The target is a HEAT repeat protein from Paenibacillaceae.

Target sequence: MSGTADLDFELKMCGKKVYVTYFELWDKPGFNDRPVREQMRQTGKDEGGIRMCIQAARRIAESGLQREALKVIANSPRVDPAARDKARVLLRS

Starting nanobody, numbered sequentially along the chain: EVQLVESGGGLVQPGGSLRLSCTASGMIERILVMGWYRQAPGNQRELAATIVSYFIEFYADSVKGRFTISRDKNTVYLQMNSLKPEDTAVYYCHLIARLRGGDYDDYWGQGTQVTVSS

Modelled complex:
Amino acid sequence: MSGTADLDFELKMCGKKVYVTYFELWDKPGFNDRPVREQMRQTGKDEGGIRMCIQAARRIAESGLQREALKVIANSPRVDPAARDKARVLLRS
Amino acid sequence: EVQLVESGGGLVQPGGSLRLSCTASGMIERILVMGWYRQAPGNQRELAATIVSYFIEFYADSVKGRFTISRDKNTVYLQMNSLKPEDTAVYYCHLIARLRGGDYDDYWGQGTQVTVSS
Repeated sequence: MSGTADLDFELKMCGKKVYVTYFELWDKPGFNDRPVREQMRQTGKDEGGIRMCIQAARRIAESGLQREALKVIANSPRVDPAARDKARVLLRS
Repeated sequence: EVQLVESGGGLVQPGGSLRLSCTASGMIERILVMGWYRQAPGNQRELAATIVSYFIEFYADSVKGRFTISRDKNTVYLQMNSLKPEDTAVYYCHLIARLRGGDYDDYWGQGTQVTVSS
């Protein structure tokens, strides 16, 4: 149980769409970031943005706020509809 | 072990269409990502299209509007319309999946040649 993340800040750093898109690859503390890093690189994210996003995902997971992050995303009207729908599906799991 | 079986490549004239398919099988517990990368001679392998879960599609700028990715369970398709000579490449099926007893990792097909030429 490490420190508590500022969820709004972390979701701005990673991006709500990106966070939920790859949720299953970074929802657990200690996740291996190699597959998600490569996927983000290939979809156009620069190395600085990739590092910030992975660090945000780790802080969310370390703080146990993964489900709260999904709730925020599911209720975000400006987030891509497919990303909101994925968050809702993940919340029902 | 994971097996990826690709099909649908070939020779086509500019403006033509092809449909690639790739079926994943083996000791797979969950597939998160399916997609297609391509590699032309002398170039690095690059993303053409990828679909995350069943919901979220990404396309390279060079193929947007012409290519459509779709997924049905363990099979991914790439519908390629309005083909151009610059689409000539080996197309590789790509998977991010969790095998039984393992973590998520990348898996790659052997590739199928697409040639667009007059």

All structures here are computed, so every effect on binding is a prediction, not a measurement.

## Position 55

The binder's F55, in CDR2, rests against target K86. Does F55I improve predicted binding, or is it a liability?

It improves binding, and this variant becomes the working design. I55 reaches target K17, T21, A82 and A83 as well as K86, and binder V52 gains contact with target Y22. A compact, branched side chain probably fits between these helices better than a flat ring.

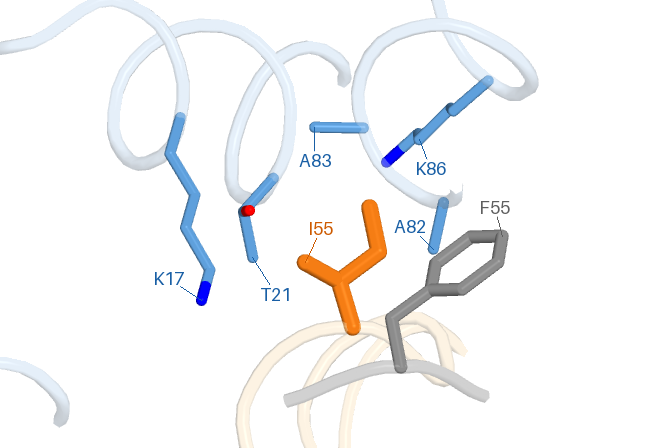
F55I by target K17, T21, A82, A83 and K86, with the old binder overlaid on the new pose (old side chain gray, new orange, target blue). The close-ups each come from a single predicted structure, whose polar contacts are dashed; only those that persist from model to model count as bonds in the text.

## Position 106

D106, in CDR3, lies near the like-charged target E38. What does D106Q do to predicted affinity?

It reduces it, so D106 stays. Q106 hydrogen-bonds to E38, but binder S53 and I55 lose contact with target T21. Relieving the apparent repulsion seems to offer no net benefit.

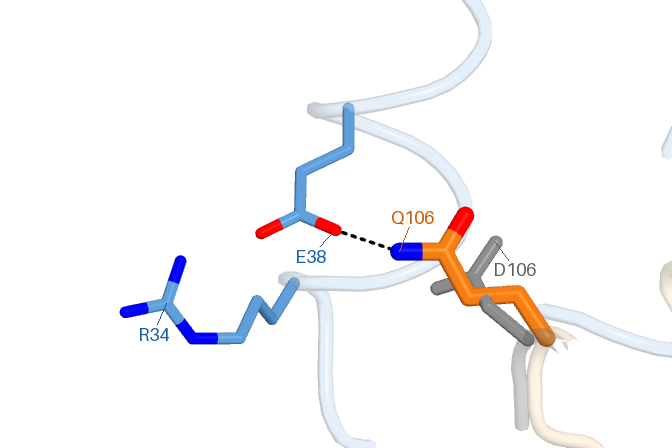
D106Q with target R34 and E38.

## Position 33

V33, in CDR1, packs against target Q39. True or false: V33Y weakens predicted binding.

True, and greatly, so V33 is kept. The variant has no reliably modelled position on the target. Tyrosine may be too bulky here.

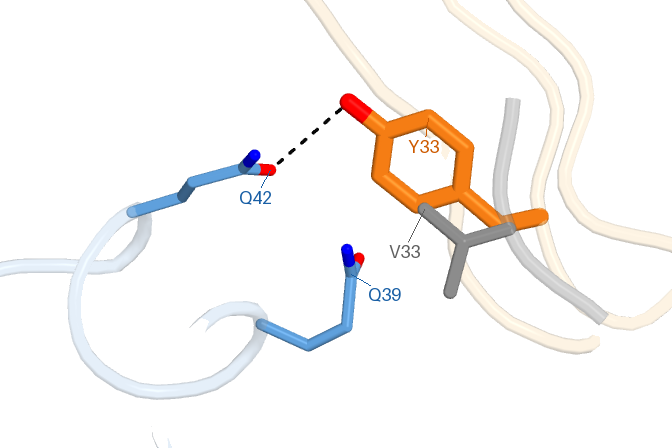
V33Y with target Q39 and Q42.

## Positions 58 and 104

F58, in CDR2, touches target T43, while Y104, in CDR3, lies against target E24 and L25. Is F58M/Y104W predicted to bind more strongly than the working design, or more weakly?

More strongly, and both edits carry forward. M58 still touches T43. W104 keeps the tyrosine's contacts and adds a hydrogen bond to the E24 backbone, while binder L32 gains target Y22. The tryptophan is a plausible contributor, but neither edit is tested alone.

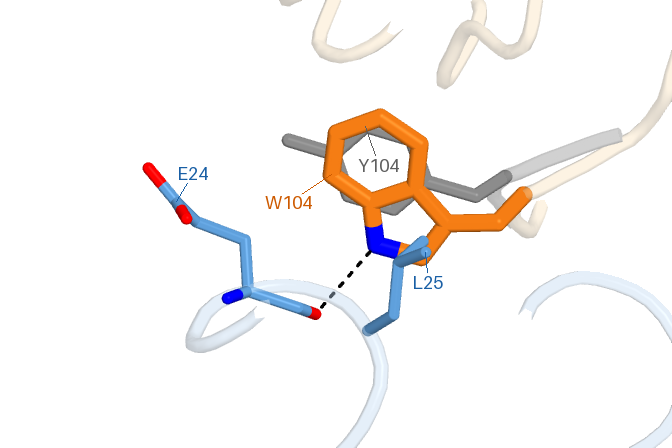
Y104W with target E24 and L25.

## Position 32

L32, in CDR1, nestles against target Y22 and L25. Can you tell me what L32T does to predicted affinity?

It lowers it sharply, and leucine stays. T32 only grazes target E24 and L25. The shorter, more polar threonine probably cannot cover this hydrophobic patch.

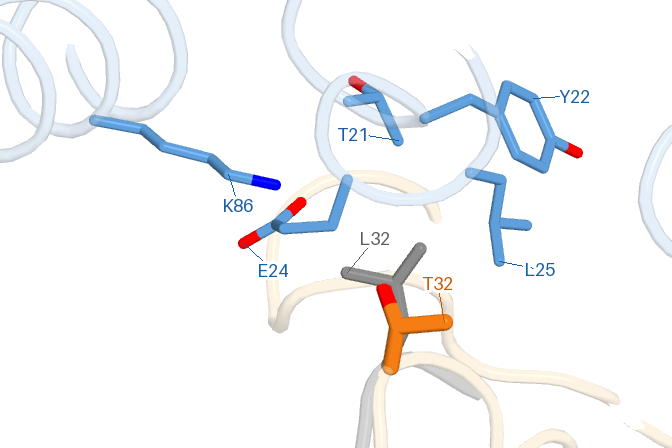
L32T with target Y22, E24 and L25.

## Positions 33 and 58

V33 contacts target Q39, and M58 target T43. I need predicted binding at least as good as the working design's. Does V33Y/M58F clear that bar?

No, it falls far short and is dropped. Both new rings keep those partners, but binder T50 loses its hydrogen bond to Q39, and I55 loses target T21. Tyrosine crowding is the likelier cause, given the earlier result for V33Y alone.

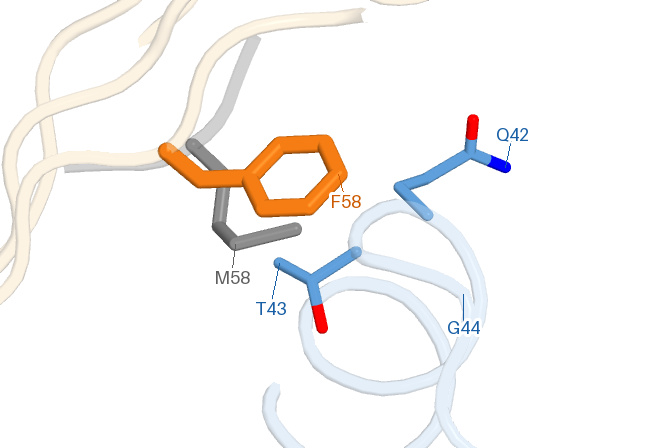
M58F with target Q42, T43 and G44.

## Positions 54 and 102

Neither Y54, in CDR2, nor G102, in CDR3, touches the target consistently. Does Y54G/G102R help predicted binding, or hurt it?

Neither; it is about neutral, and the working design stands. The replacements form no lasting contacts either, which likely explains why such drastic size changes are tolerated.

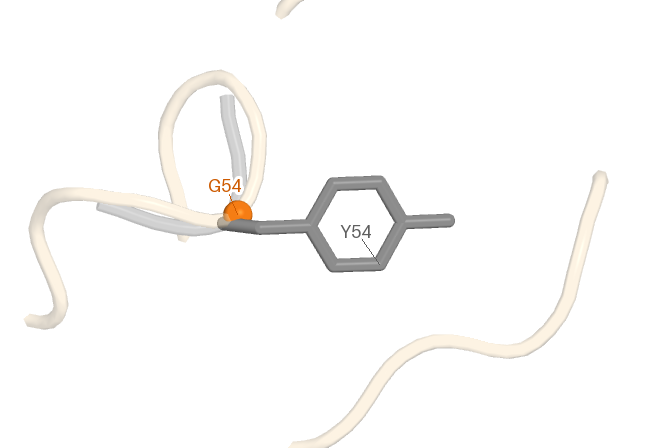
Y54G, with no target residue close enough to draw.

## Positions 32, 55, 96 and 103

L32 contacts target Y22 and L25, and I55 sits among target K17, T21, A82, A83 and K86. In CDR3, I96 touches target P35 and Q39, and D103 brushes target N32. What does L32K/I55L/I96F/D103L do to predicted affinity?

It reduces it severely, and nothing is kept. No dependable binding pose emerges. Placing charged lysine on a hydrophobic patch is one suspect, but the edits cannot be separated.

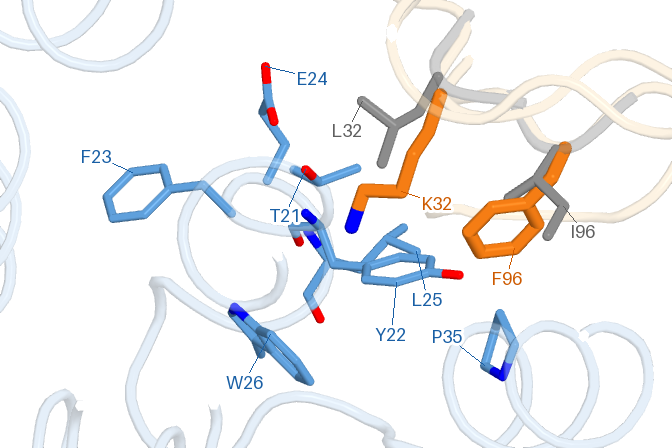
L32K and I96F overlaid on the earlier design's pose, with target Y22, L25 and P35.

## Positions 29, 57, 58 and 102

M58 touches target T43, whereas E29 in CDR1, E57 in CDR2 and G102 have no stable partners. True or false: E29D/E57T/M58F/G102R weakens predicted binding.

False; it strengthens it, and all these edits join the working design. F58 touches T43 and the others remain without steady contacts, so the interface does not explain the gain. A more positive net charge or altered loop shape might contribute.

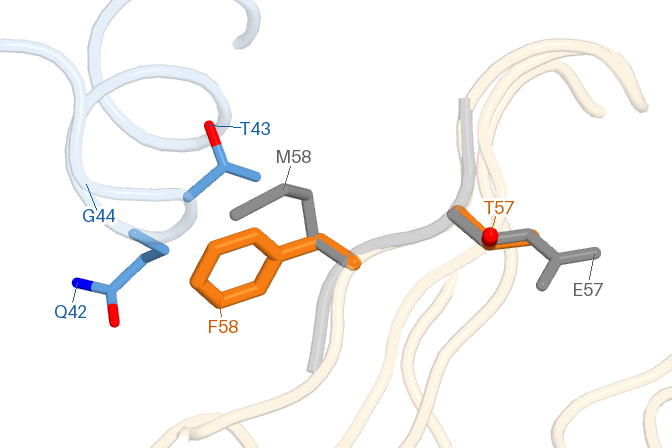
M58F and E57T with target Q42, T43 and G44.

## Positions 30, 54, 98 and 102

R30, in CDR1, forms a salt bridge with target E24 close to positive target K86. R98, in CDR3, lies near positive target K28, while Y54 and R102 lack steady contacts. Is R30K/Y54G/R98K/R102A a stronger predicted binder, or a weaker one?

Neither; it is roughly equivalent and is not adopted. K30 preserves the salt bridge and packs against E24, while the other new residues have no steady partners. Either basic side chain appears to serve at 30.

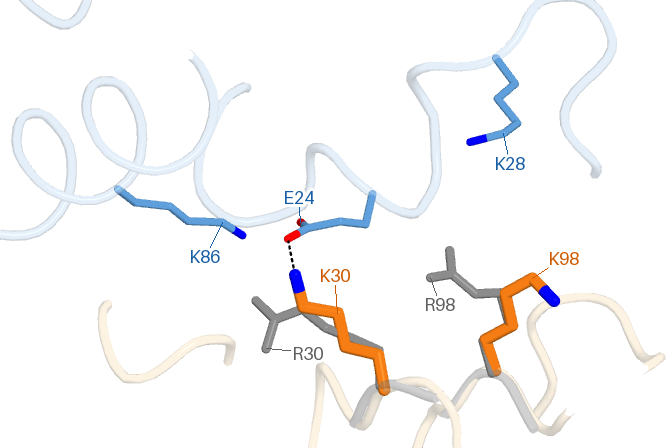
R30K and R98K with target E24, K28 and K86.

## Positions 32 and 56

L32 rests on target Y22 and L25, and I56, in CDR2, on target K17 and T21. What happens to predicted affinity with L32Q/I56T?

It drops steeply, so both edits are discarded. Q32 trades its predecessor's partners for packing and a hydrogen bond with target E24. T56 only skims K17 and T21, and binder I55 loses target K17, T21 and A83. Polar replacements probably undo the hydrophobic packing.

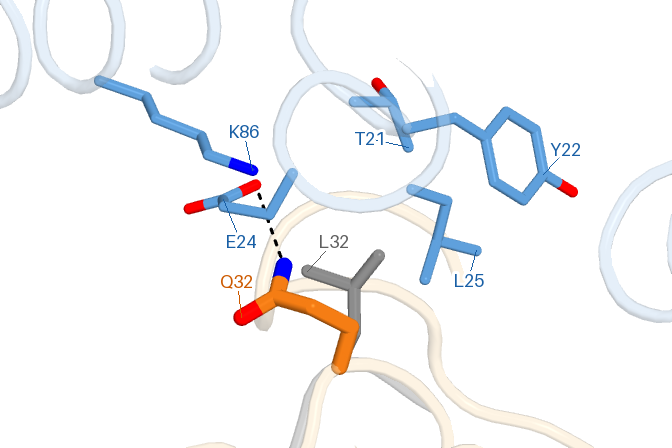
L32Q with target Y22, E24 and L25.

## Position 56

I56 lies against target K17 and T21. Is I56L predicted to be at least as good as the working design?

Yes, it roughly matches it, though isoleucine is retained. Leucine keeps both partners, suggesting that size and hydrophobicity matter more here than branching.

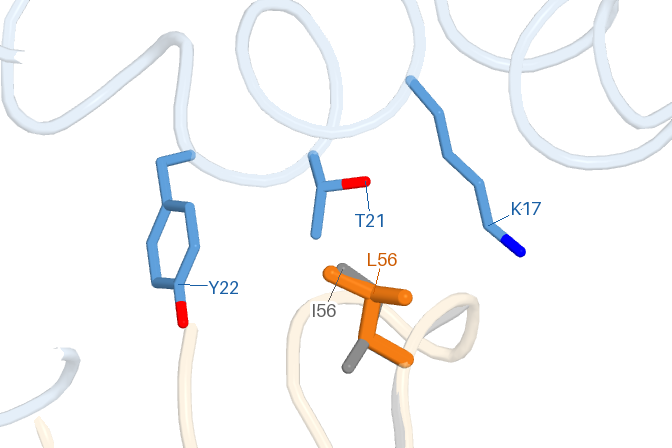
I56L with target K17, T21 and Y22.

## Positions 56 and 105

I56 contacts target K17 and T21, and D105, in CDR3, makes a salt bridge with target R34. Is I56V/D105F an asset or a liability for predicted binding?

It is a liability and is left behind. The shorter V56 reaches only T21, F105 gives up the salt bridge, and binder I55 loses target T21 and A83. Thinner packing, lost charge pairing or both could be responsible.

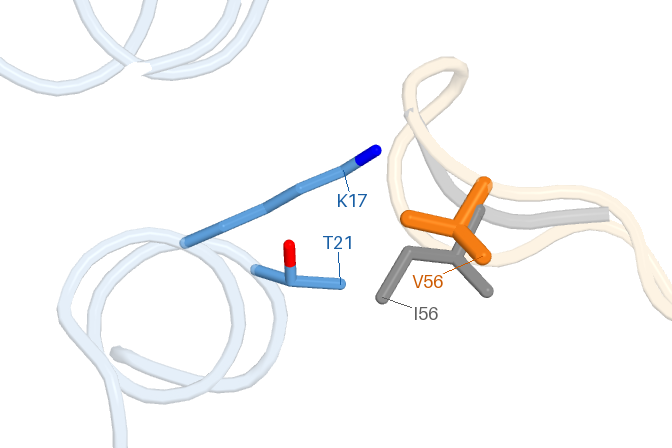
I56V with target K17 and T21.

## Positions 30 and 105

R30 pairs with target E24, and D105 with target R34. What does R30G/D105R do to predicted affinity?

It reduces it, and the working design is unchanged. Neither replacement holds a steady contact. Losing the salt bridges is the likely cost, though their separate shares are unknown.

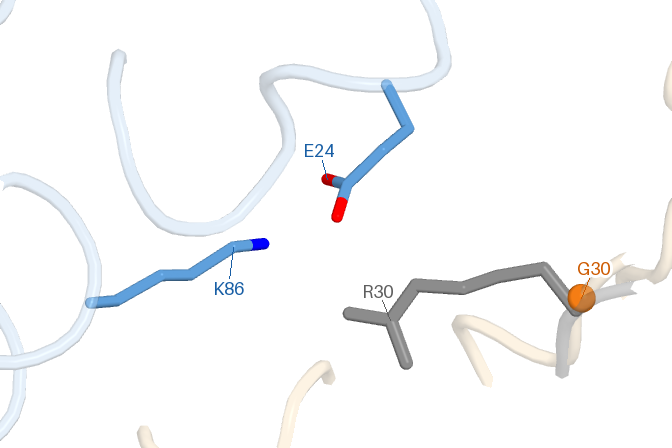
R30G with target E24 and K86.

## Position 32 again

L32 covers target Y22 and L25. True or false: L32R makes a weaker predicted binder.

True, by a wide margin, so leucine remains. The complex cannot be modelled with confidence. Together with the threonine, lysine and glutamine variants, this suggests that the patch needs a nonpolar partner, despite acidic target E24 nearby.

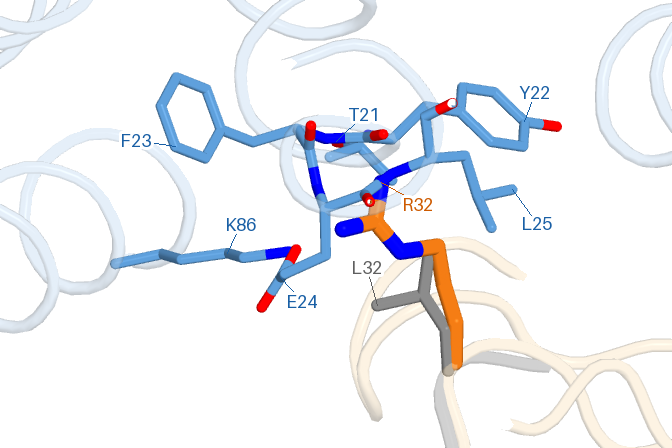
L32R overlaid on the earlier design's pose, with target Y22, E24 and L25.

## Positions 50 and 103

T50, in CDR2, hydrogen-bonds to target Q39, while D103 only brushes target N32. Is T50E/D103K predicted to be stronger or weaker than the working design?

Much weaker, and it is set aside. E50 still hydrogen-bonds to Q39 and K103 has no steady partner, so the contacts explain little. Partly burying a longer, charged side chain at 50 might be costly, but that edit is not isolated.

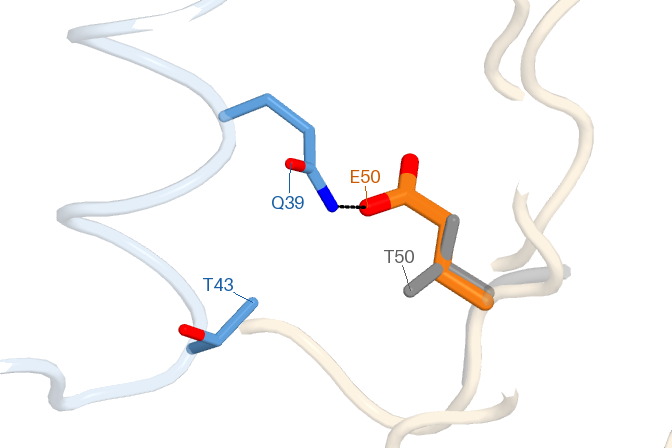
T50E with target Q39 and T43.

## Positions 98 and 106

R98 sits near target K28, and D106 now forms a salt bridge with target R34 while staying close to target E38. How does R98K/D106Q affect predicted affinity?

It leaves it about the same and is not carried forward. K98 has no steady contact, and Q106 just grazes target P35. Elsewhere, binder L47 gains a backbone hydrogen bond to target Q42, while L32 loses target L25. Reduced repulsion may offset the lost salt bridge; D106Q alone fared worse in an earlier design, so context seems to matter.

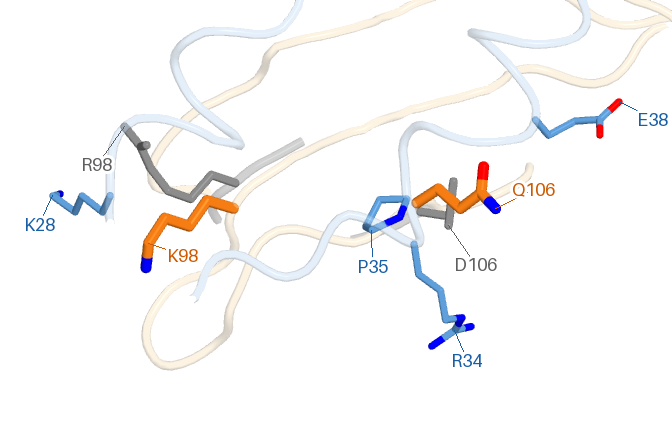
D106Q and R98K with target K28, R34, P35 and E38.

## What the target wants

The best design overall carries E29D/F55I/E57T/G102R/Y104W and is predicted to bind far better than the starting nanobody, with a confidently modelled interface.

Final sequence: EVQLVESGGGLVQPGGSLRLSCTASGMIDRILVMGWYRQAPGNQRELAATIVSYIITFYADSVKGRFTISRDKNTVYLQMNSLKPEDTAVYYCHLIARLRGRDWDDYWGQGTQVTVSS

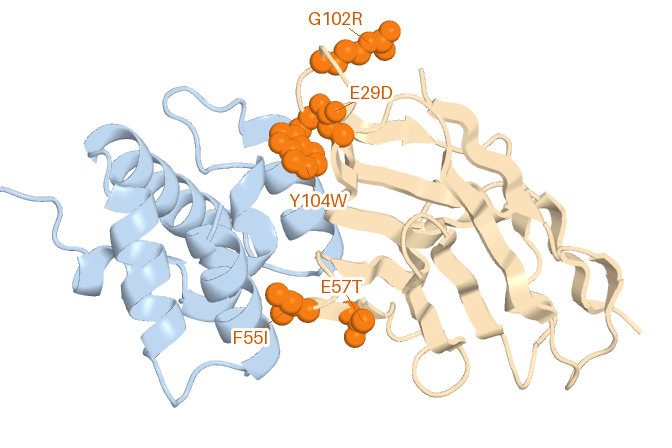
The final complex, with the target pale blue, the binder pale orange and side chains that differ from the start as orange spheres.

The predictions favor hydrophobic packing on the target's helices: binder L32 against target Y22 and L25, I55 between target K17, T21, A82, A83 and K86, and isoleucine or leucine at 56. Small V33 and T50 suit target Q39. W104 over target E24 and L25, and F58 on target T43, also fit, though both arrive alongside other edits.

They also favor a basic residue at binder position 30 for target E24, and aspartate at 105, and less clearly 106, for target R34. Binder positions 54 and 102 appear tolerant. The changes to avoid are polar or charged residues at 32 and tyrosine at 33, and, on less direct evidence, shortening 56, removing the salt bridges at 30 and 105, or combining T50E with D103K.